# Nanobody contacts with a Microscilla SiaC family domain

The target is a SiaC family regulatory phosphoprotein domain-containing protein from Microscilla.

Target sequence: MDSLIIKSGKDTPFVCFDTNNNIFEISGESYSVLPNEFYEPVLQWLRNYLSTNRLPITLNIQFSYFNTSTYSPLCELLTTLERYQSNIGEEVTVNWFASQDDNEMINDAHFLKSSFCNLCFKVLPIQAAA

Starting nanobody, numbered sequentially like the target: EVQLAESGGGLVEPGGSLRLSCAASGRTSGIAIMGWGRQAPGKQRELVATIFMFGGTNYVDSVKGRFTISRDNAKNTVYLQMNSLKPEDTAVYYCNAQTISLRDTVEQSWGQGTQVTVSS

Backbone model:
Amino acid sequence: MDSLIIKSGKDTPFVCFDTNNNIFEISGESYSVLPNEFYEPVLQWLRNYLSTNRLPITLNIQFSYFNTSTYSPLCELLTTLERYQSNIGEEVTVNWFASQDDNEMINDAHFLKSSFCNLCFKVLPIQAAA
Amino acid sequence: EVQLAESGGGLVEPGGSLRLSCAASGRTSGIAIMGWGRQAPGKQRELVATIFMFGGTNYVDSVKGRFTISRDNAKNTVYLQMNSLKPEDTAVYYCNAQTISLRDTVEQSWGQGTQVTVSS
Repeated sequence: MDSLIIKSGKDTPFVCFDTNNNIFEISGESYSVLPNEFYEPVLQWLRNYLSTNRLPITLNIQFSYFNTSTYSPLCELLTTLERYQSNIGEEVTVNWFASQDDNEMINDAHFLKSSFCNLCFKVLPIQAAA
Repeated sequence: EVQLAESGGGLVEPGGSLRLSCAASGRTSGIAIMGWGRQAPGKQRELVATIFMFGGTNYVDSVKGRFTISRDNAKNTVYLQMNSLKPEDTAVYYCNAQTISLRDTVEQSWGQGTQVTVSS
């Protein structure tokens, strides 16, 4: 199955789900007022891929910003991965990278981490050029 | 542990170009970000360009449009293409890596530095 690659748009993030190494990335800004148009194809791709994959997956999240409407599709994506981990018995790792100076993003990441306690979910403060 | 080896510094005239390279070795599988910092005389070291492993790039405003960071995943190597160099770009340039530790924290590693001098 081919990798999913979506270039960032005005209000939608970059997506690269690489099937060669099972390292998945979502990065940039997510503040679309119509998130289902963007995220439903991503979720459908993921569900299809996970129906045949049996290997561990790493998801790297590198948002610079996301709005409240992104929360629901993000939770659905994480739920899908949590169920996959349970079904196959292989680890799914979530790495949430946030600027060390962005306390709101760090707090949001920790809130999501607490909601998905069966995932290996890491909140990772970093420093980027700015 | 990650070891970083920089190369490509030197003396160049204003308006010229240089390409810096940084090869990473050791425990490279945990590297999340690579980048370049610089330290001019009497100033603090600043990150000027960073690149995520499969994601985007970031630049400080003073180099945006002139510097390009890129990555060769097969060689665990990151490059900084520096064009339209100015005397203000004169500094020691350091390779940076930010690695996920075994304790699930992010640790920074820095190379030994390579001198870039822009002078007529």

All structures and binding outcomes here are computer predictions, not measurements.

## Contacts across the three CDRs

Problem: Binder A32 rests against target F97, while Y59 grazes target A129 and A130. Would A32→G + Y59→L make a stronger or weaker candidate?

Solution: Weaker, the prediction suggests. G32 has no steady contact, and L59 only brushes target A129. Losing alanine's methyl against the aromatic ring may outweigh a new contact between binder F54 and target C16. The start remains the running best.

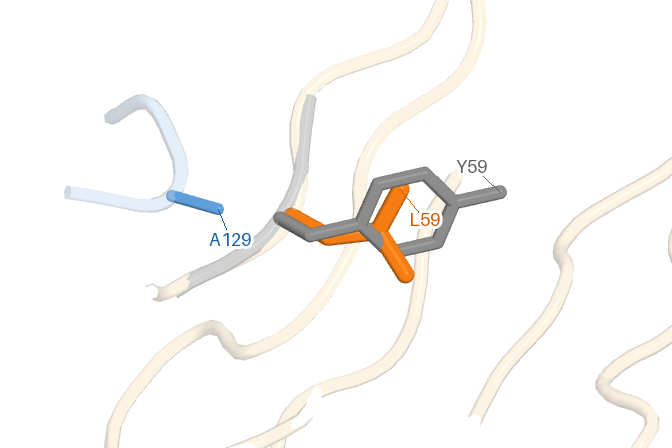
Y59→L near target A129, with the old binder overlaid on the new pose: old side chain gray, new one orange, target residues blue. The close-ups each come from a single predicted structure, whose polar contacts are dashed; the text counts only contacts that most of the models share.

Problem: Binder F52 lies against target Q62 and I126, and D104 forms a salt bridge with target K122. Is F52→S + D104→G positive, negative or null for affinity?

Solution: Strongly negative, by prediction. No reliable pose emerges, perhaps because an aromatic contact and a charge pair disappear together. The pair is dropped.

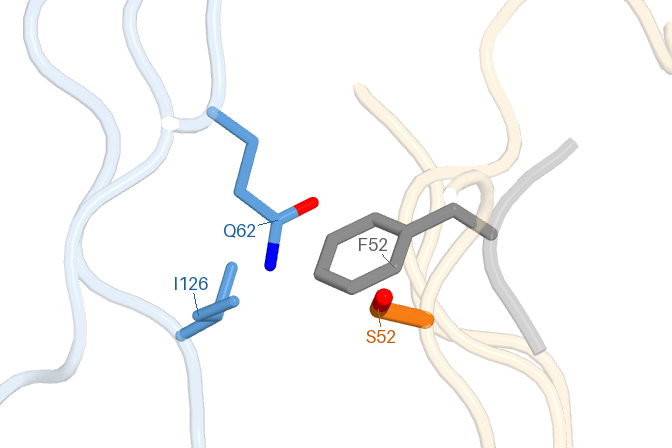
F52→S with target Q62 and I126.

Problem: Binder T50 touches target A128 and hydrogen-bonds to the A129 backbone. V106 sits against target L124 and I126. How does T50→F + V106→E affect the bound state?

Solution: The modelled complex is greatly destabilised and its pose uncertain. Phenylalanine cannot make threonine's hydrogen bond, and glutamate brings charge to a hydrophobic patch. Either could be responsible, and neither stays.

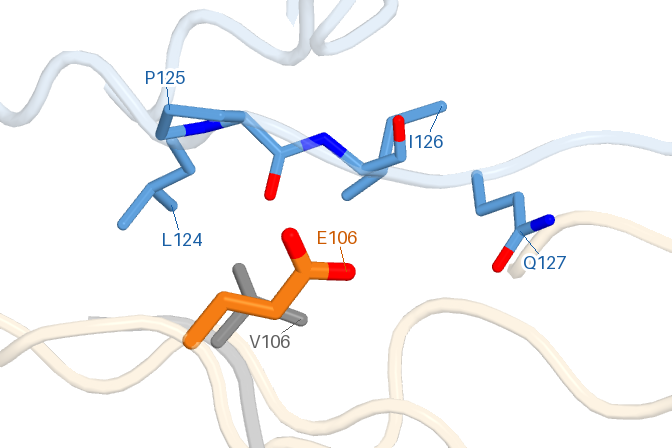
V106→E overlaid on the earlier pose, beside target L124 to Q127.

## CDR3 and the target's C-terminal stretch

Problem: Binder V106 contacts target L124 and I126, and Q108 hydrogen-bonds to target Q127. Does V106→L + Q108→S bind more tightly or more loosely than the running best?

Solution: More loosely, as computed. L106 keeps both partners, but the short S108 scarcely reaches target Q127. That weakened contact may be the cost, though leucine could also fit less well. Both edits are discarded.

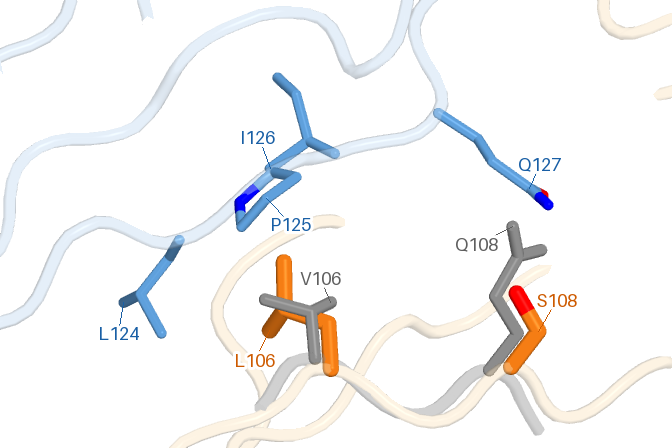
V106→L + Q108→S beside target L124 to Q127.

Problem: Binder Q98 lies against target Q127 and hydrogen-bonds to its backbone. I100 touches target F97 and L124. Following Q98→E + I100→A, how does binding compare?

Solution: It is predicted to be worse, so the start stands. E98 preserves its contacts, but A100 no longer reaches target L124. The pose shifts, separating binder I33 from target I126 and binder F54 from target I23. New contacts at binder A32 and I33 apparently fail to compensate.

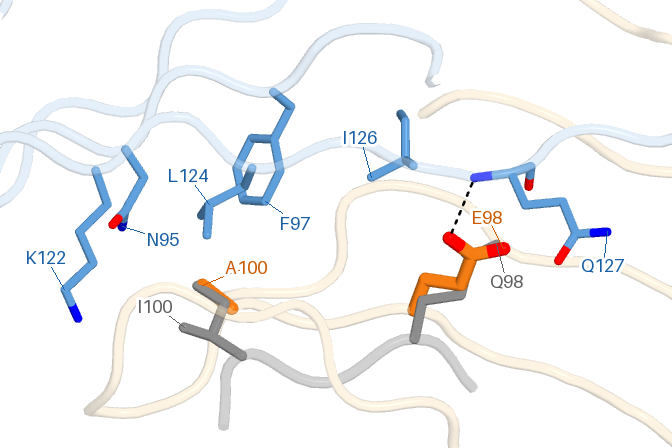
Q98→E + I100→A with target F97, L124, I126 and Q127.

Problem: Binder D104 pairs with target K122, and V106 covers target L124 and I126. Would D104→G + V106→L make a stronger or weaker candidate?

Solution: Weaker, in the model. The salt bridge vanishes, and L106 retains only target I126. Both losses plausibly loosen CDR3's hold, and the pair is set aside.

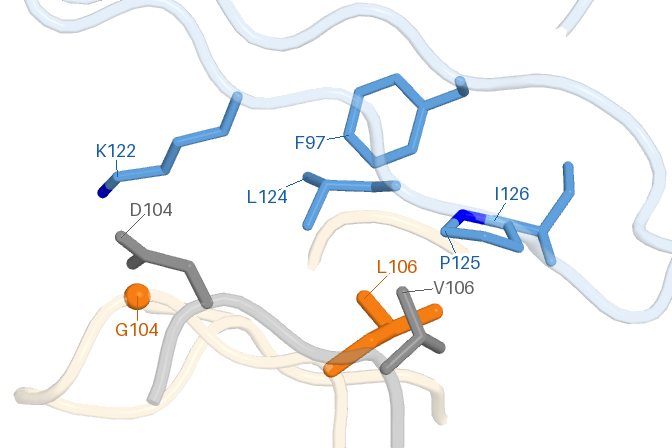
D104→G + V106→L with target K122, L124 and I126.

Problem: Binder Q98 hydrogen-bonds to the backbone of target Q127, and D104 bridges to target K122. Is Q98→H + D104→Q positive, negative or null for affinity?

Solution: The predicted effect is sharply negative, with no dependable pose. Neutral glutamine cannot form a salt bridge, and histidine may miss the backbone bond. The running best is unchanged.

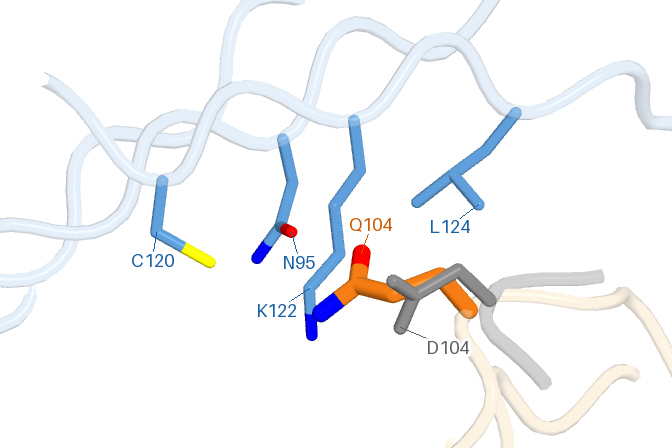
D104→Q overlaid on the earlier pose, near target K122 and L124.

## The CDR2 loop and other CDR contacts

Problem: Binder F52 contacts target Q62 and I126, while F54 contacts target I23. How does F52→S + F54→P affect the bound state?

Solution: The computed complex is greatly stabilised, and this candidate becomes the running best. S52 and the binder's G56 backbone hydrogen-bond to target E25, while P54 nestles against target C16 and E25. Binder T50 and N58 lose their hold on target A128 and A129.

Smaller side chains may let the loop approach that glutamate, with proline steadying the turn. Since F52→S fared badly alongside D104→G, its effect appears to depend on context.

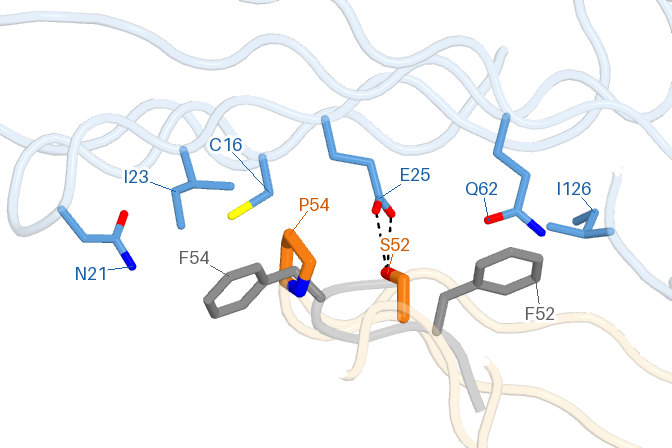
F52→S + F54→P with target C16, I23, E25, Q62 and I126.

Problem: Binder Y59 skims target A129, and Q108 touches and hydrogen-bonds to target Q127. Does Y59→M + Q108→F bind more tightly or more loosely?

Solution: More tightly, by prediction, and both edits carry forward. M59 remains peripheral, while F108 lies against target I126 and Q127. Added nonpolar contact might offset the lost hydrogen bond, but neither edit is tested alone.

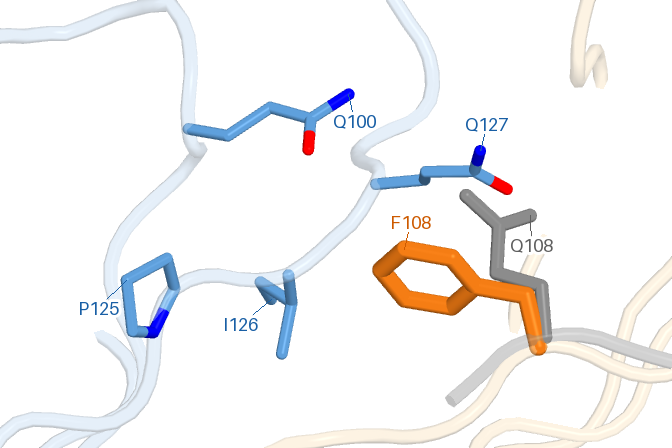
Q108→F with target P125, I126 and Q127.

Problem: Binder A32 touches target F97, and P54 touches target C16 and E25. Following A32→L + P54→I, how does binding compare?

Solution: Predicted binding is far worse, and neither edit is kept. Both residues retain their partners and I54 adds target I23, but binder I100 loses target F97. Leucine may crowd that ring, or the loop may need proline's rigidity.

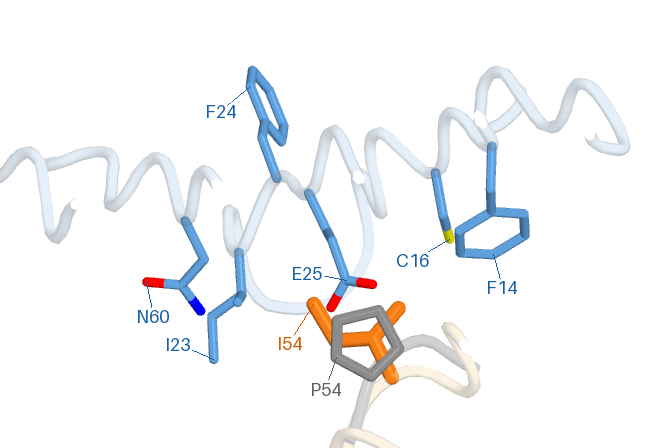
P54→I with target C16, I23 and E25.

## CDR3 and the interface rim

Problem: Binder V106 meets target L124 and I126, and F108 meets target I126 and Q127. Would V106→G + F108→Q make a stronger or weaker candidate?

Solution: Much weaker, the model suggests, with no trustworthy pose. Glycine removes a hydrophobic side chain and adds flexibility, probably undermining CDR3. The running best stands.

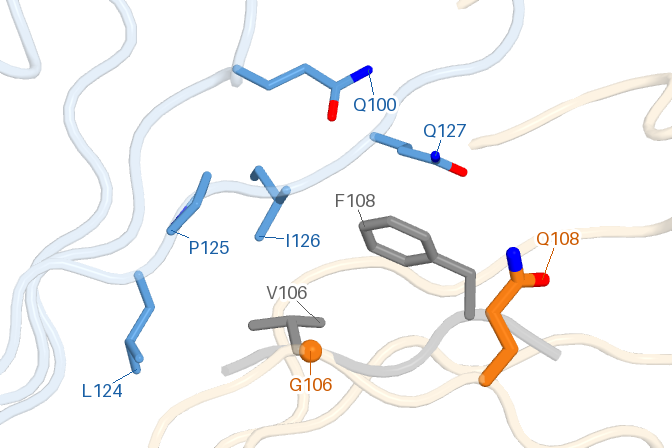
V106→G + F108→Q beside target L124 to Q127.

Problem: Binder T105 grazes target L124, and F108 contacts target I126 and Q127. Is T105→E + F108→Q positive, negative or null for affinity?

Solution: Roughly null, as predicted, so nothing is adopted. E105 makes no steady contact, and Q108 regains its hydrogen bond to target Q127. Glutamine seems acceptable here, which points to V106→G as the previous candidate's main problem.

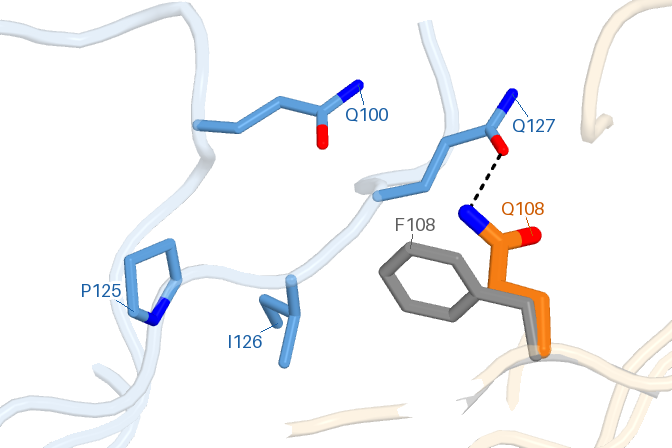
F108→Q with target I126 and Q127.

Problem: Binder M59 brushes target A129, and T99 has no steady target contact. How does M59→Y + T99→R affect the bound state?

Solution: The modelled stability is about the same, probably because Y59 stays marginal and R99 finds no lasting partner. The running best keeps M59 and T99.

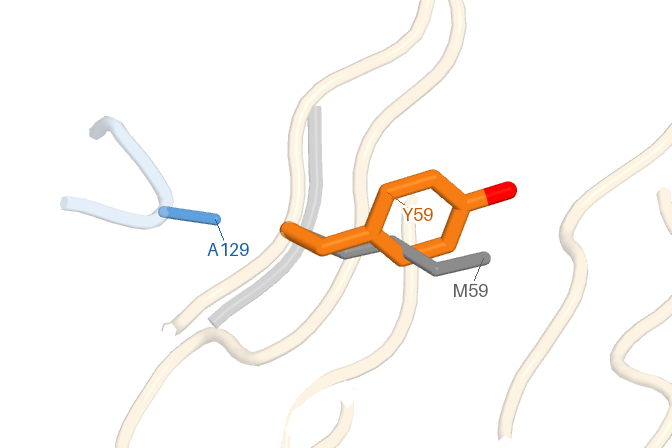
M59→Y near target A129.

Problem: Binder I33 rests on target I126, while N58 only grazes target A129. Does I33→A + N58→V bind more tightly or more loosely?

Solution: Far more loosely, as computed, and no convincing pose is found. Shortening I33 is the likelier cause, given its hydrophobic contact, although V58 could disturb CDR2. Both edits are dropped.

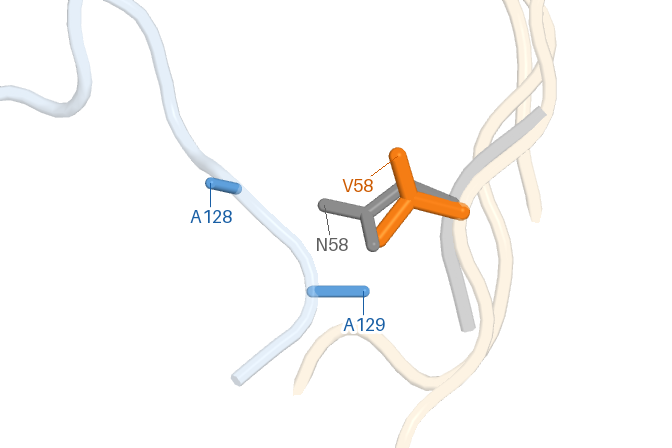
N58→V overlaid on the earlier pose, near target A128 and A129.

Problem: Binder L102 has no steady target contact, and F108 touches target I126 and Q127. Following L102→E + F108→Q, how does binding compare?

Solution: Predicted binding is comparable, leaving the running best in place. E102 stays unengaged, Q108 hydrogen-bonds to target Q127, and binder L47 gains a backbone hydrogen bond with target A130. Reversions at 59 and 108 have each proved tolerable, so the contacts do not clearly explain that pair's earlier gain.

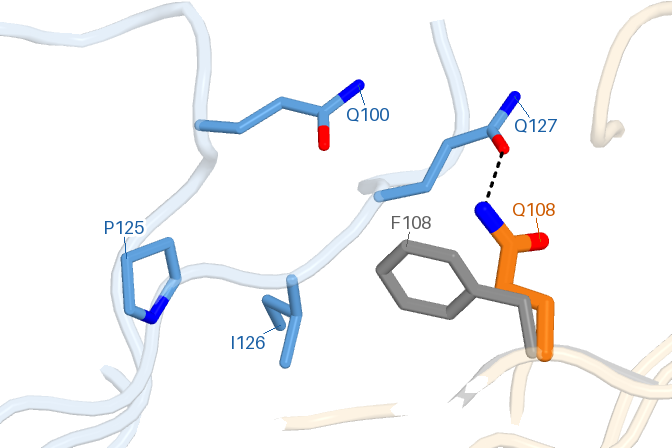
F108→Q beside target P125, I126 and Q127.

## The whole interface

The overall best carries F52→S + F54→P + Y59→M + Q108→F and is predicted to bind far better than the start.

Final sequence: EVQLAESGGGLVEPGGSLRLSCAASGRTSGIAIMGWGRQAPGKQRELVATISMPGGTNMVDSVKGRFTISRDNAKNTVYLQMNSLKPEDTAVYYCNAQTISLRDTVEFSWGQGTQVTVSS

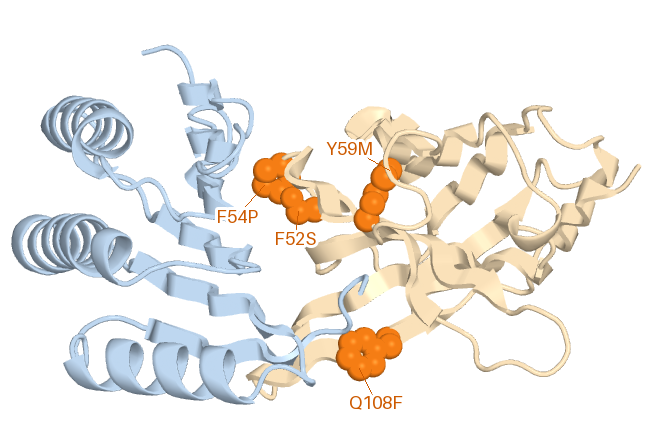
The final complex, with the target pale blue, the binder pale orange and side chains that differ from the start as orange spheres.

The predictions favor hydrophobic side chains at binder I33, I100 and V106, covering target F97, L124 and I126, with a small A32 beside that F97. They also favor an acidic D104 opposite target K122, and Q98 bonded to the target's Q127 backbone. In CDR2, the compact S52 and P54 pair does best, with S52 and the G56 backbone donating hydrogen bonds to target E25. Framework L47 and V60 support the target's tail.

Binder position 108 appears to accept phenylalanine or glutamine, and 99, 102 and 105 tolerate the charges tried. Because edits come in pairs, individual blame is uncertain, but the predictions argue against shrinking the hydrophobic anchors, putting charge at 106, neutralising 104, or adding bulk at 32 and 54 together.